# Substitutions in a nanobody designed against Pcc1

The starting design was a 122-residue nanobody aimed at Pcc1, a subunit of the KEOPS complex from Methanolobus. It had no reliably predicted way of sitting on the target. All structures and binding effects here are computed estimates that only experiments could confirm.

Target sequence: MLLITNSVFDTPAAPSIYRSLKPELETMITDRSSVDMVVEGRFLYLIVRSDDLVAMRSTLNTWLRLIQVAFETASCLA

Starting nanobody: DVQLVESGGGSVQAGGSLRLSCAASGRLLSLFRMAWFRQAPGKEREFVVAIRVVIGLTSYADSVKGRFTISVDNAKDTVYLQMNSLKPEDTAVYYCAAQENSYSSEDEYDYWGLGTQVTVSS

Modelled complex:
Amino acid sequence: MLLITNSVFDTPAAPSIYRSLKPELETMITDRSSVDMVVEGRFLYLIVRSDDLVAMRSTLNTWLRLIQVAFETASCLA
Amino acid sequence: DVQLVESGGGSVQAGGSLRLSCAASGRLLSLFRMAWFRQAPGKEREFVVAIRVVIGLTSYADSVKGRFTISVDNAKDTVYLQMNSLKPEDTAVYYCAAQENSYSSEDEYDYWGLGTQVTVSS
């Protein structure tokens, strides 16, 4: 079974979030799931592919936390 | 590995239309990006159009905007290029290409088809 999720974040901070998290995409490669991130203007896309629901949930939880931290960091900067 | 097979090329008069197909041996949804390139004799291969398979975002070369449309049929694992209002300068071998993931950080495609000839006569 191939599971695919696409999460869309509509925020002016999308480029900043992407820039903060791009290095993590290269270092957090796993065999159980794949993660891609795309920025287009004010839209950030998080795409996760996995073959089981447990791996999908774990991967989403991790990346949503990373995005939240990056968003909060971007919001604290003038 | 993913194998890509183009079809639908041929000869048409200027102003005509053609639809190219690219059949993938694996699931399109497992790929990050699909693209069409073309190469005319004596010229460098040039980008035509790309699509981010899951999210559907497209990017077109200026020379084909408004005339060409890329689409995807995930049930058949096939990418299409609808070419309308064809011009003699569109004459080229058209190649389908696929990129498996985005984090290689280069605009490189991992898999290429053998190409299909498109000839537009005036």

Numbering is sequential along each chain, including the nanobody's binding loops, CDR1 to CDR3.

## Round 1: I to N at position 55, Y to H at position 103

Engineered into the starting design, this pair loosened predicted binding. CDR2 traded a hydrophobic side chain for an amide, and CDR3 got a smaller ring. Neither version had a dependable pose, so contacts could not explain the drop.

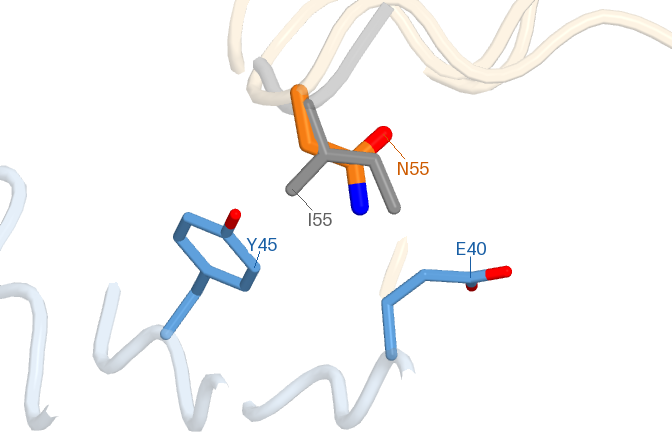
I to N at position 55 near target E40 and Y45, with the old binder overlaid on the new pose (old side chain gray, new orange, target blue). Only one of the repeated predictions is pictured each time, with dashes for its possible hydrogen bonds; the text goes by what most predictions agree on, which may be fewer bonds.

## Round 2: L to A at position 31, S to W at position 102

This variant was a weaker predicted binder than the starting design, still the current lead. It trimmed a CDR1 side chain and added a bulky ring to CDR3, but its placement remained uncertain.

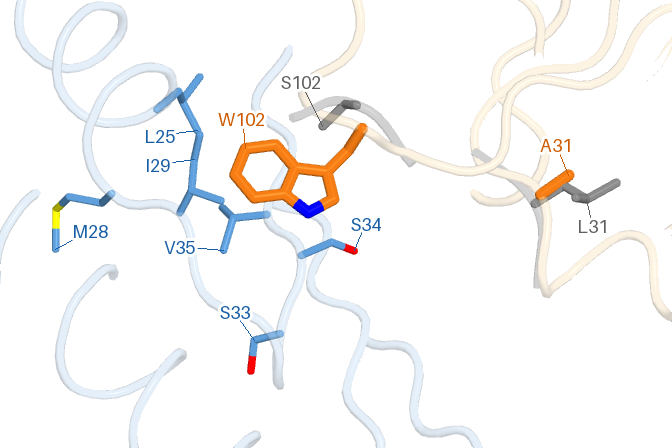
Both substitutions, at 31 and 102, near target L25, I29 and V35, with the old binder overlaid.

## Round 3: I to L at position 55, Y to S at position 103

These substitutions lowered predicted affinity. The CDR2 change was conservative, while the CDR3 change removed an aromatic ring. Without a reliable pose, the cause stayed open.

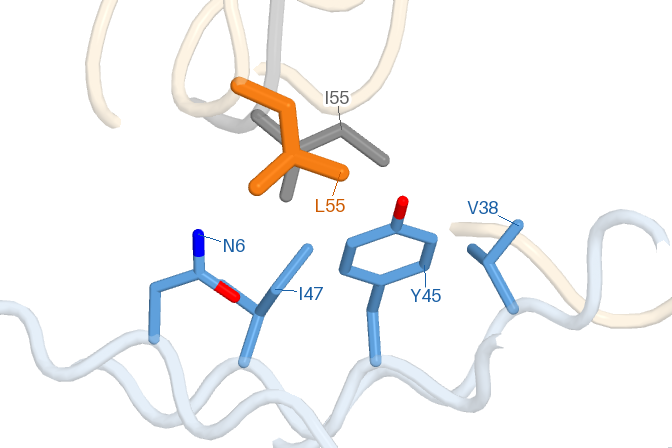
I to L at position 55 near target V38, Y45 and I47.

## Round 4: L to A at position 29, L to R at position 57

Built into the current lead, this pair weakened modelled binding. CDR1 and CDR2 each lost a leucine, and the latter gained a charge, but no trustworthy interface emerged to show which mattered.

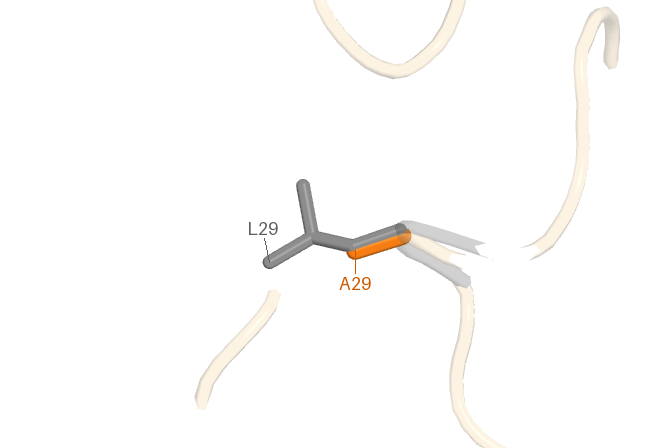
L to A at position 29, with the old binder overlaid and no target residue close enough to draw.

## Round 5: S to G at position 30, I to Y at position 55

The resulting nanobody was expected to bind more weakly than the current lead. Glycine allows CDR1 more flexibility and tyrosine adds bulk to CDR2, though the unsettled pose implicated neither.

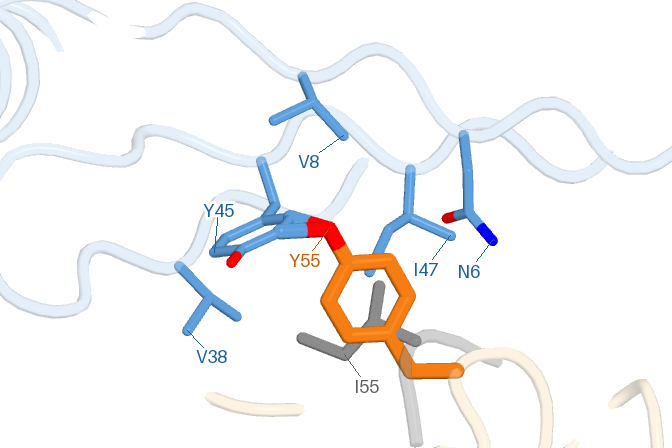
I to Y at position 55 near target N6, V38, Y45 and I47.

## Round 6: R to Y at position 52, S to H at position 102

Together, these left predicted affinity about unchanged. CDR2 and CDR3 each gained a ring, the binder's position remained uncertain, and the pair was not kept.

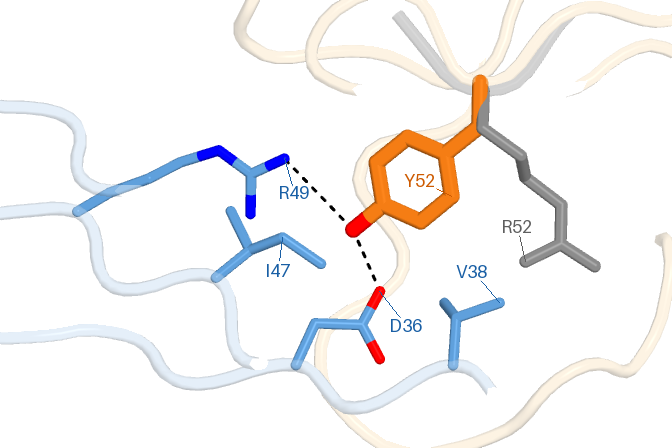
R to Y at position 52 near target D36, V38, I47 and R49.

## Round 7: L to I at position 31, F to I at position 32

Introducing these neighboring CDR1 substitutions loosened computed binding. Isoleucine branches close to the backbone and can constrain a loop, but there was no firm pose to check that against.

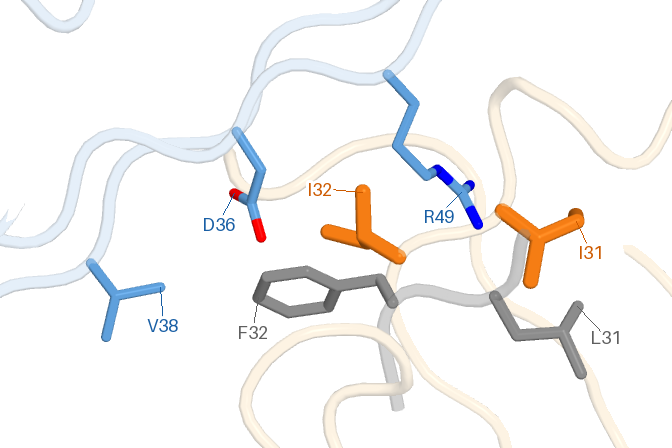
Isoleucine substitutions at 31 and 32 near target D36, V38 and R49.

## Round 8: S to N at position 30

This variant was much like the current lead in predicted binding. Exchanging small polar side chains in CDR1 did not settle the pose, and the starting design stayed in place.

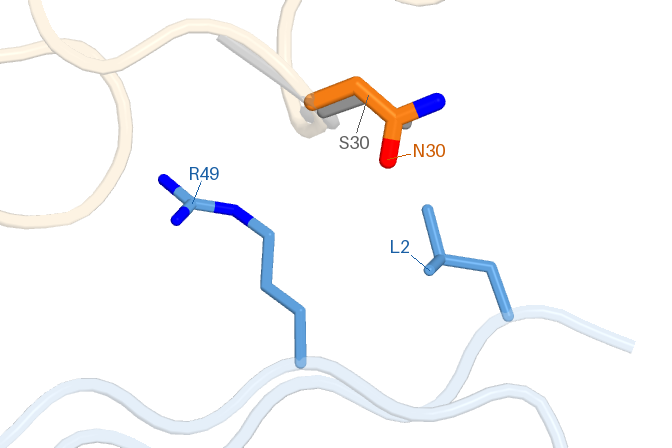
S to N at position 30 near target L2 and R49.

## Round 9: R to Y at position 52

On its own, this substitution raised predicted affinity sharply and gave a new lead. The nanobody now had a credible pose, with its CDR2 Y52 resting against V38 on a target strand. A broad aromatic ring plausibly suits that hydrophobic spot better than a flexible, charged arginine.

The same tyrosine had brought no gain in round 6, suggesting that histidine at 102 had cancelled its benefit.

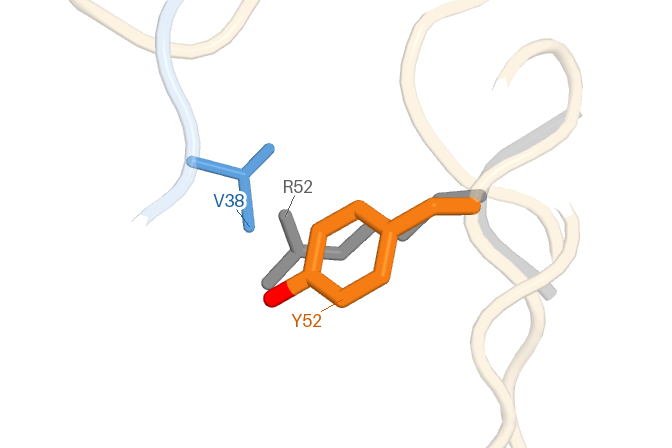
R to Y at position 52 beside target V38.

## Round 10: S to N at position 30, F to L at position 32

Added to the current lead, this CDR1 pair tightened predicted binding and was carried forward. Binder N30 only grazed target L2 and R49, as serine had. F32 had packed against target D36 and V38, whereas L32 kept just D36. Meanwhile, binder S102 gained a hydrogen bond to the backbone of target M37.

The smaller leucine may have let the loops settle differently. Neither substitution was tested alone on this lead, however, so the credit belongs to the pair.

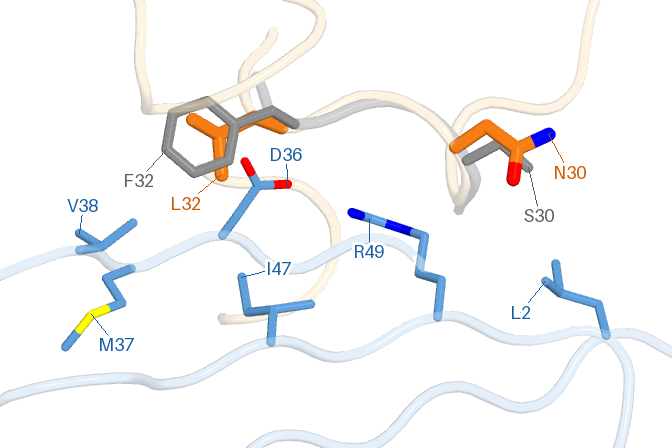
Substitutions at 30 and 32 near target L2, D36, V38 and R49.

## Round 11: V to I at position 54

The isoleucine variant was about level with the current lead in modelled binding and was not adopted. Both side chains packed from CDR2 against target I4 and I47. This hydrophobic strand surface apparently tolerated the extra carbon without rewarding it.

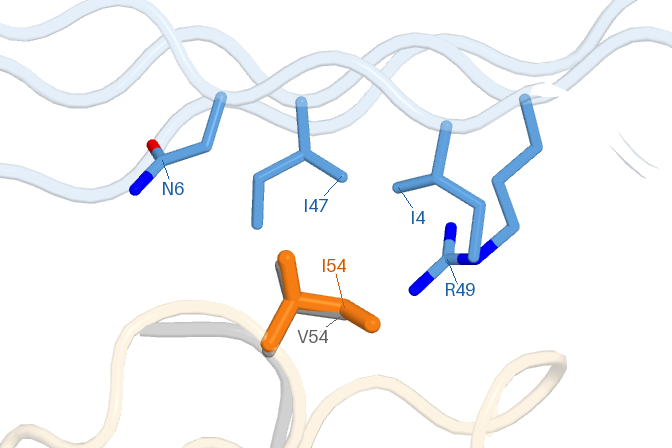
V to I at position 54 near target I4 and I47.

## Round 12: L to T at position 29, L to F at position 31

These CDR1 substitutions lowered predicted affinity and were dropped. Both positions kept their backbone hydrogen bonds to target R49, and T29 still packed against target I4. Threonine may cover that hydrophobic residue less well than leucine, but the unchanged contacts did not explain the loss.

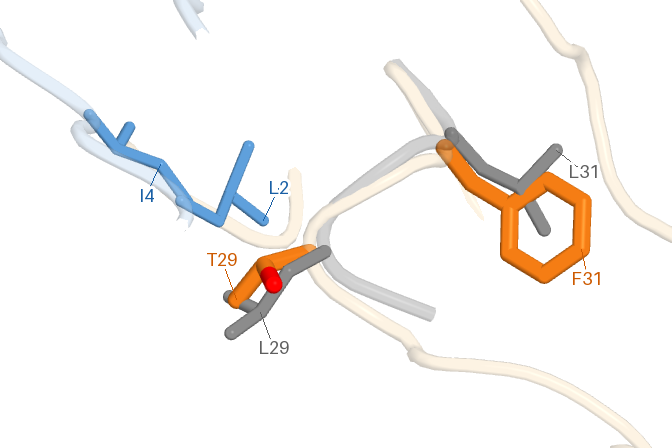
Substitutions at 29 and 31 near target L2 and I4.

## Round 13: S to K at position 102

Placed in the current lead, lysine greatly loosened predicted binding. In CDR3, S102 had packed against target D36 and hydrogen-bonded both to it and to the backbone of M37. K102 retained only the bond from its own backbone to D36, and binder R27 also lost its packing against target L2.

Lysine might seem a natural partner for aspartate, but this spot appeared to need a short hydroxyl close to the target strand. That would also fit the results with tryptophan and histidine, although those came with other substitutions. Serine stayed.

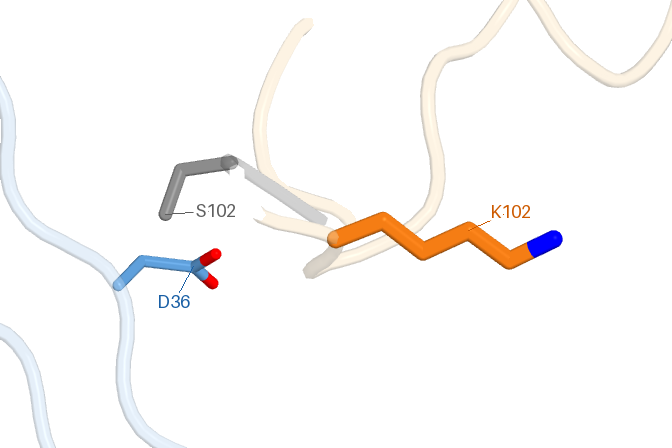
S to K at position 102 near target D36, with the old binder overlaid.

## Round 14: E to K at position 100, S to G at position 104

This CDR3 variant was a stronger predicted binder and became the current lead. Binder S104 had only brushed K22 on a target helix, while G104 made a backbone hydrogen bond to it. K100, like the glutamate before it, hardly touched target D36. Binder R27 lost its contact with target L2, so that contact seemed dispensable.

Glycine may have let the backbone turn toward K22, and lysine may have eased repulsion near the acidic D36. Their contributions were not separated.

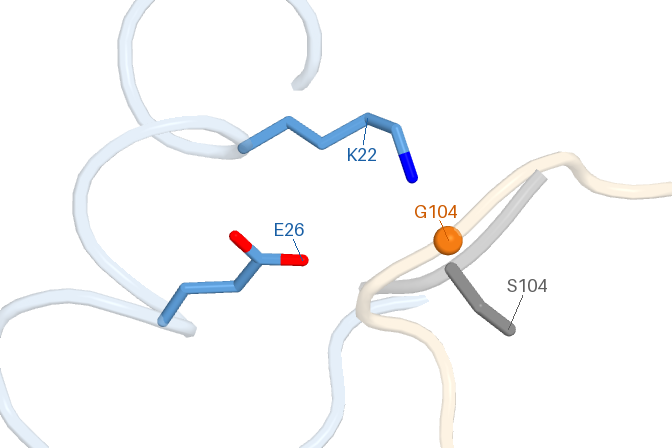
S to G at position 104 near target K22 and E26.

## Round 15: Y to N at position 52

This substitution cut predicted affinity steeply and was discarded. Where the binder's tyrosine had packed against target V38, asparagine made only glancing contact. A short polar amide probably offered too little surface to cover the valine.

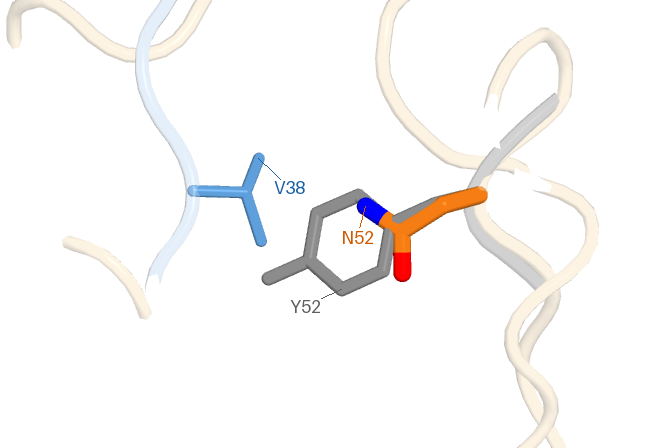
Y to N at position 52 beside target V38.

## Round 16: Y to G at position 52

Engineered into the current lead, glycine greatly weakened predicted binding. Position 52 lost any steady target contact, and binder Y103 no longer packed against target E26. Binder L32 picked up target V38 and binder V54 picked up target N6, but these contacts evidently could not replace the ring.

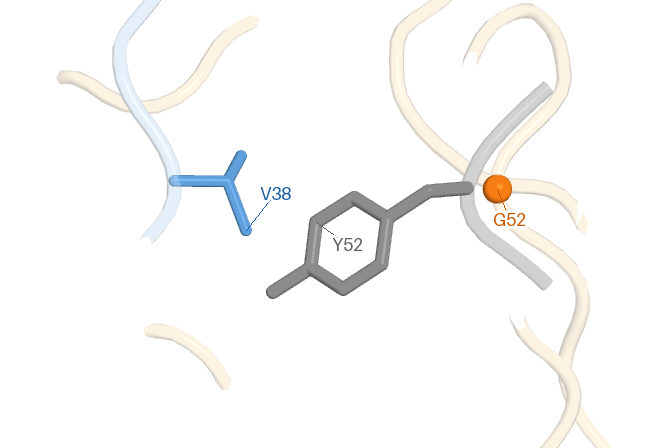
Y to G at position 52 near target V38.

## What the predictions favor on Pcc1

The best design came from round 14. It carried N30, L32, Y52, K100 and G104, had a confidently modelled interface, and was predicted to bind far better than the start.

Final nanobody: DVQLVESGGGSVQAGGSLRLSCAASGRLLNLLRMAWFRQAPGKEREFVVAIYVVIGLTSYADSVKGRFTISVDNAKDTVYLQMNSLKPEDTAVYYCAAQKNSYGSEDEYDYWGLGTQVTVSS

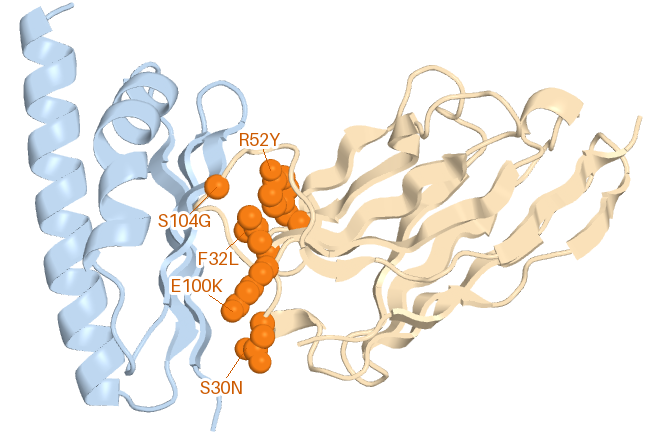
The final complex, with the target pale blue, the binder pale orange and side chains that differ from the start as orange spheres.

The predictions favor hydrophobic coverage of the target's strands. The clearest preference was for tyrosine at binder position 52, over target V38. Nearby in CDR2, V54 covered target I4 and I47, I55 met V38, Y45 and I47, and L57 lay against E40. In CDR1, L29 packed on target I4 and L32 on D36, while the backbone at 29 and 31 bonded to R49.

In CDR3, they favor a small hydroxyl at 102, bonding to target D36 and the M37 backbone. The binder's backbone from 102 to 104 engaged target K22, with glycine at 104 favored in combination with K100. Binder Y103 spread over target L25, E26 and I29, and binder E106 hydrogen-bonded to target Y18.

The predictions argue most strongly against arginine, asparagine or glycine at 52 and a long side chain at 102. Variants replacing L29, L31, I55, L57 or Y103 also fared worse, but always as pairs and mostly without a reliable pose, so the case for keeping each of those is more tentative.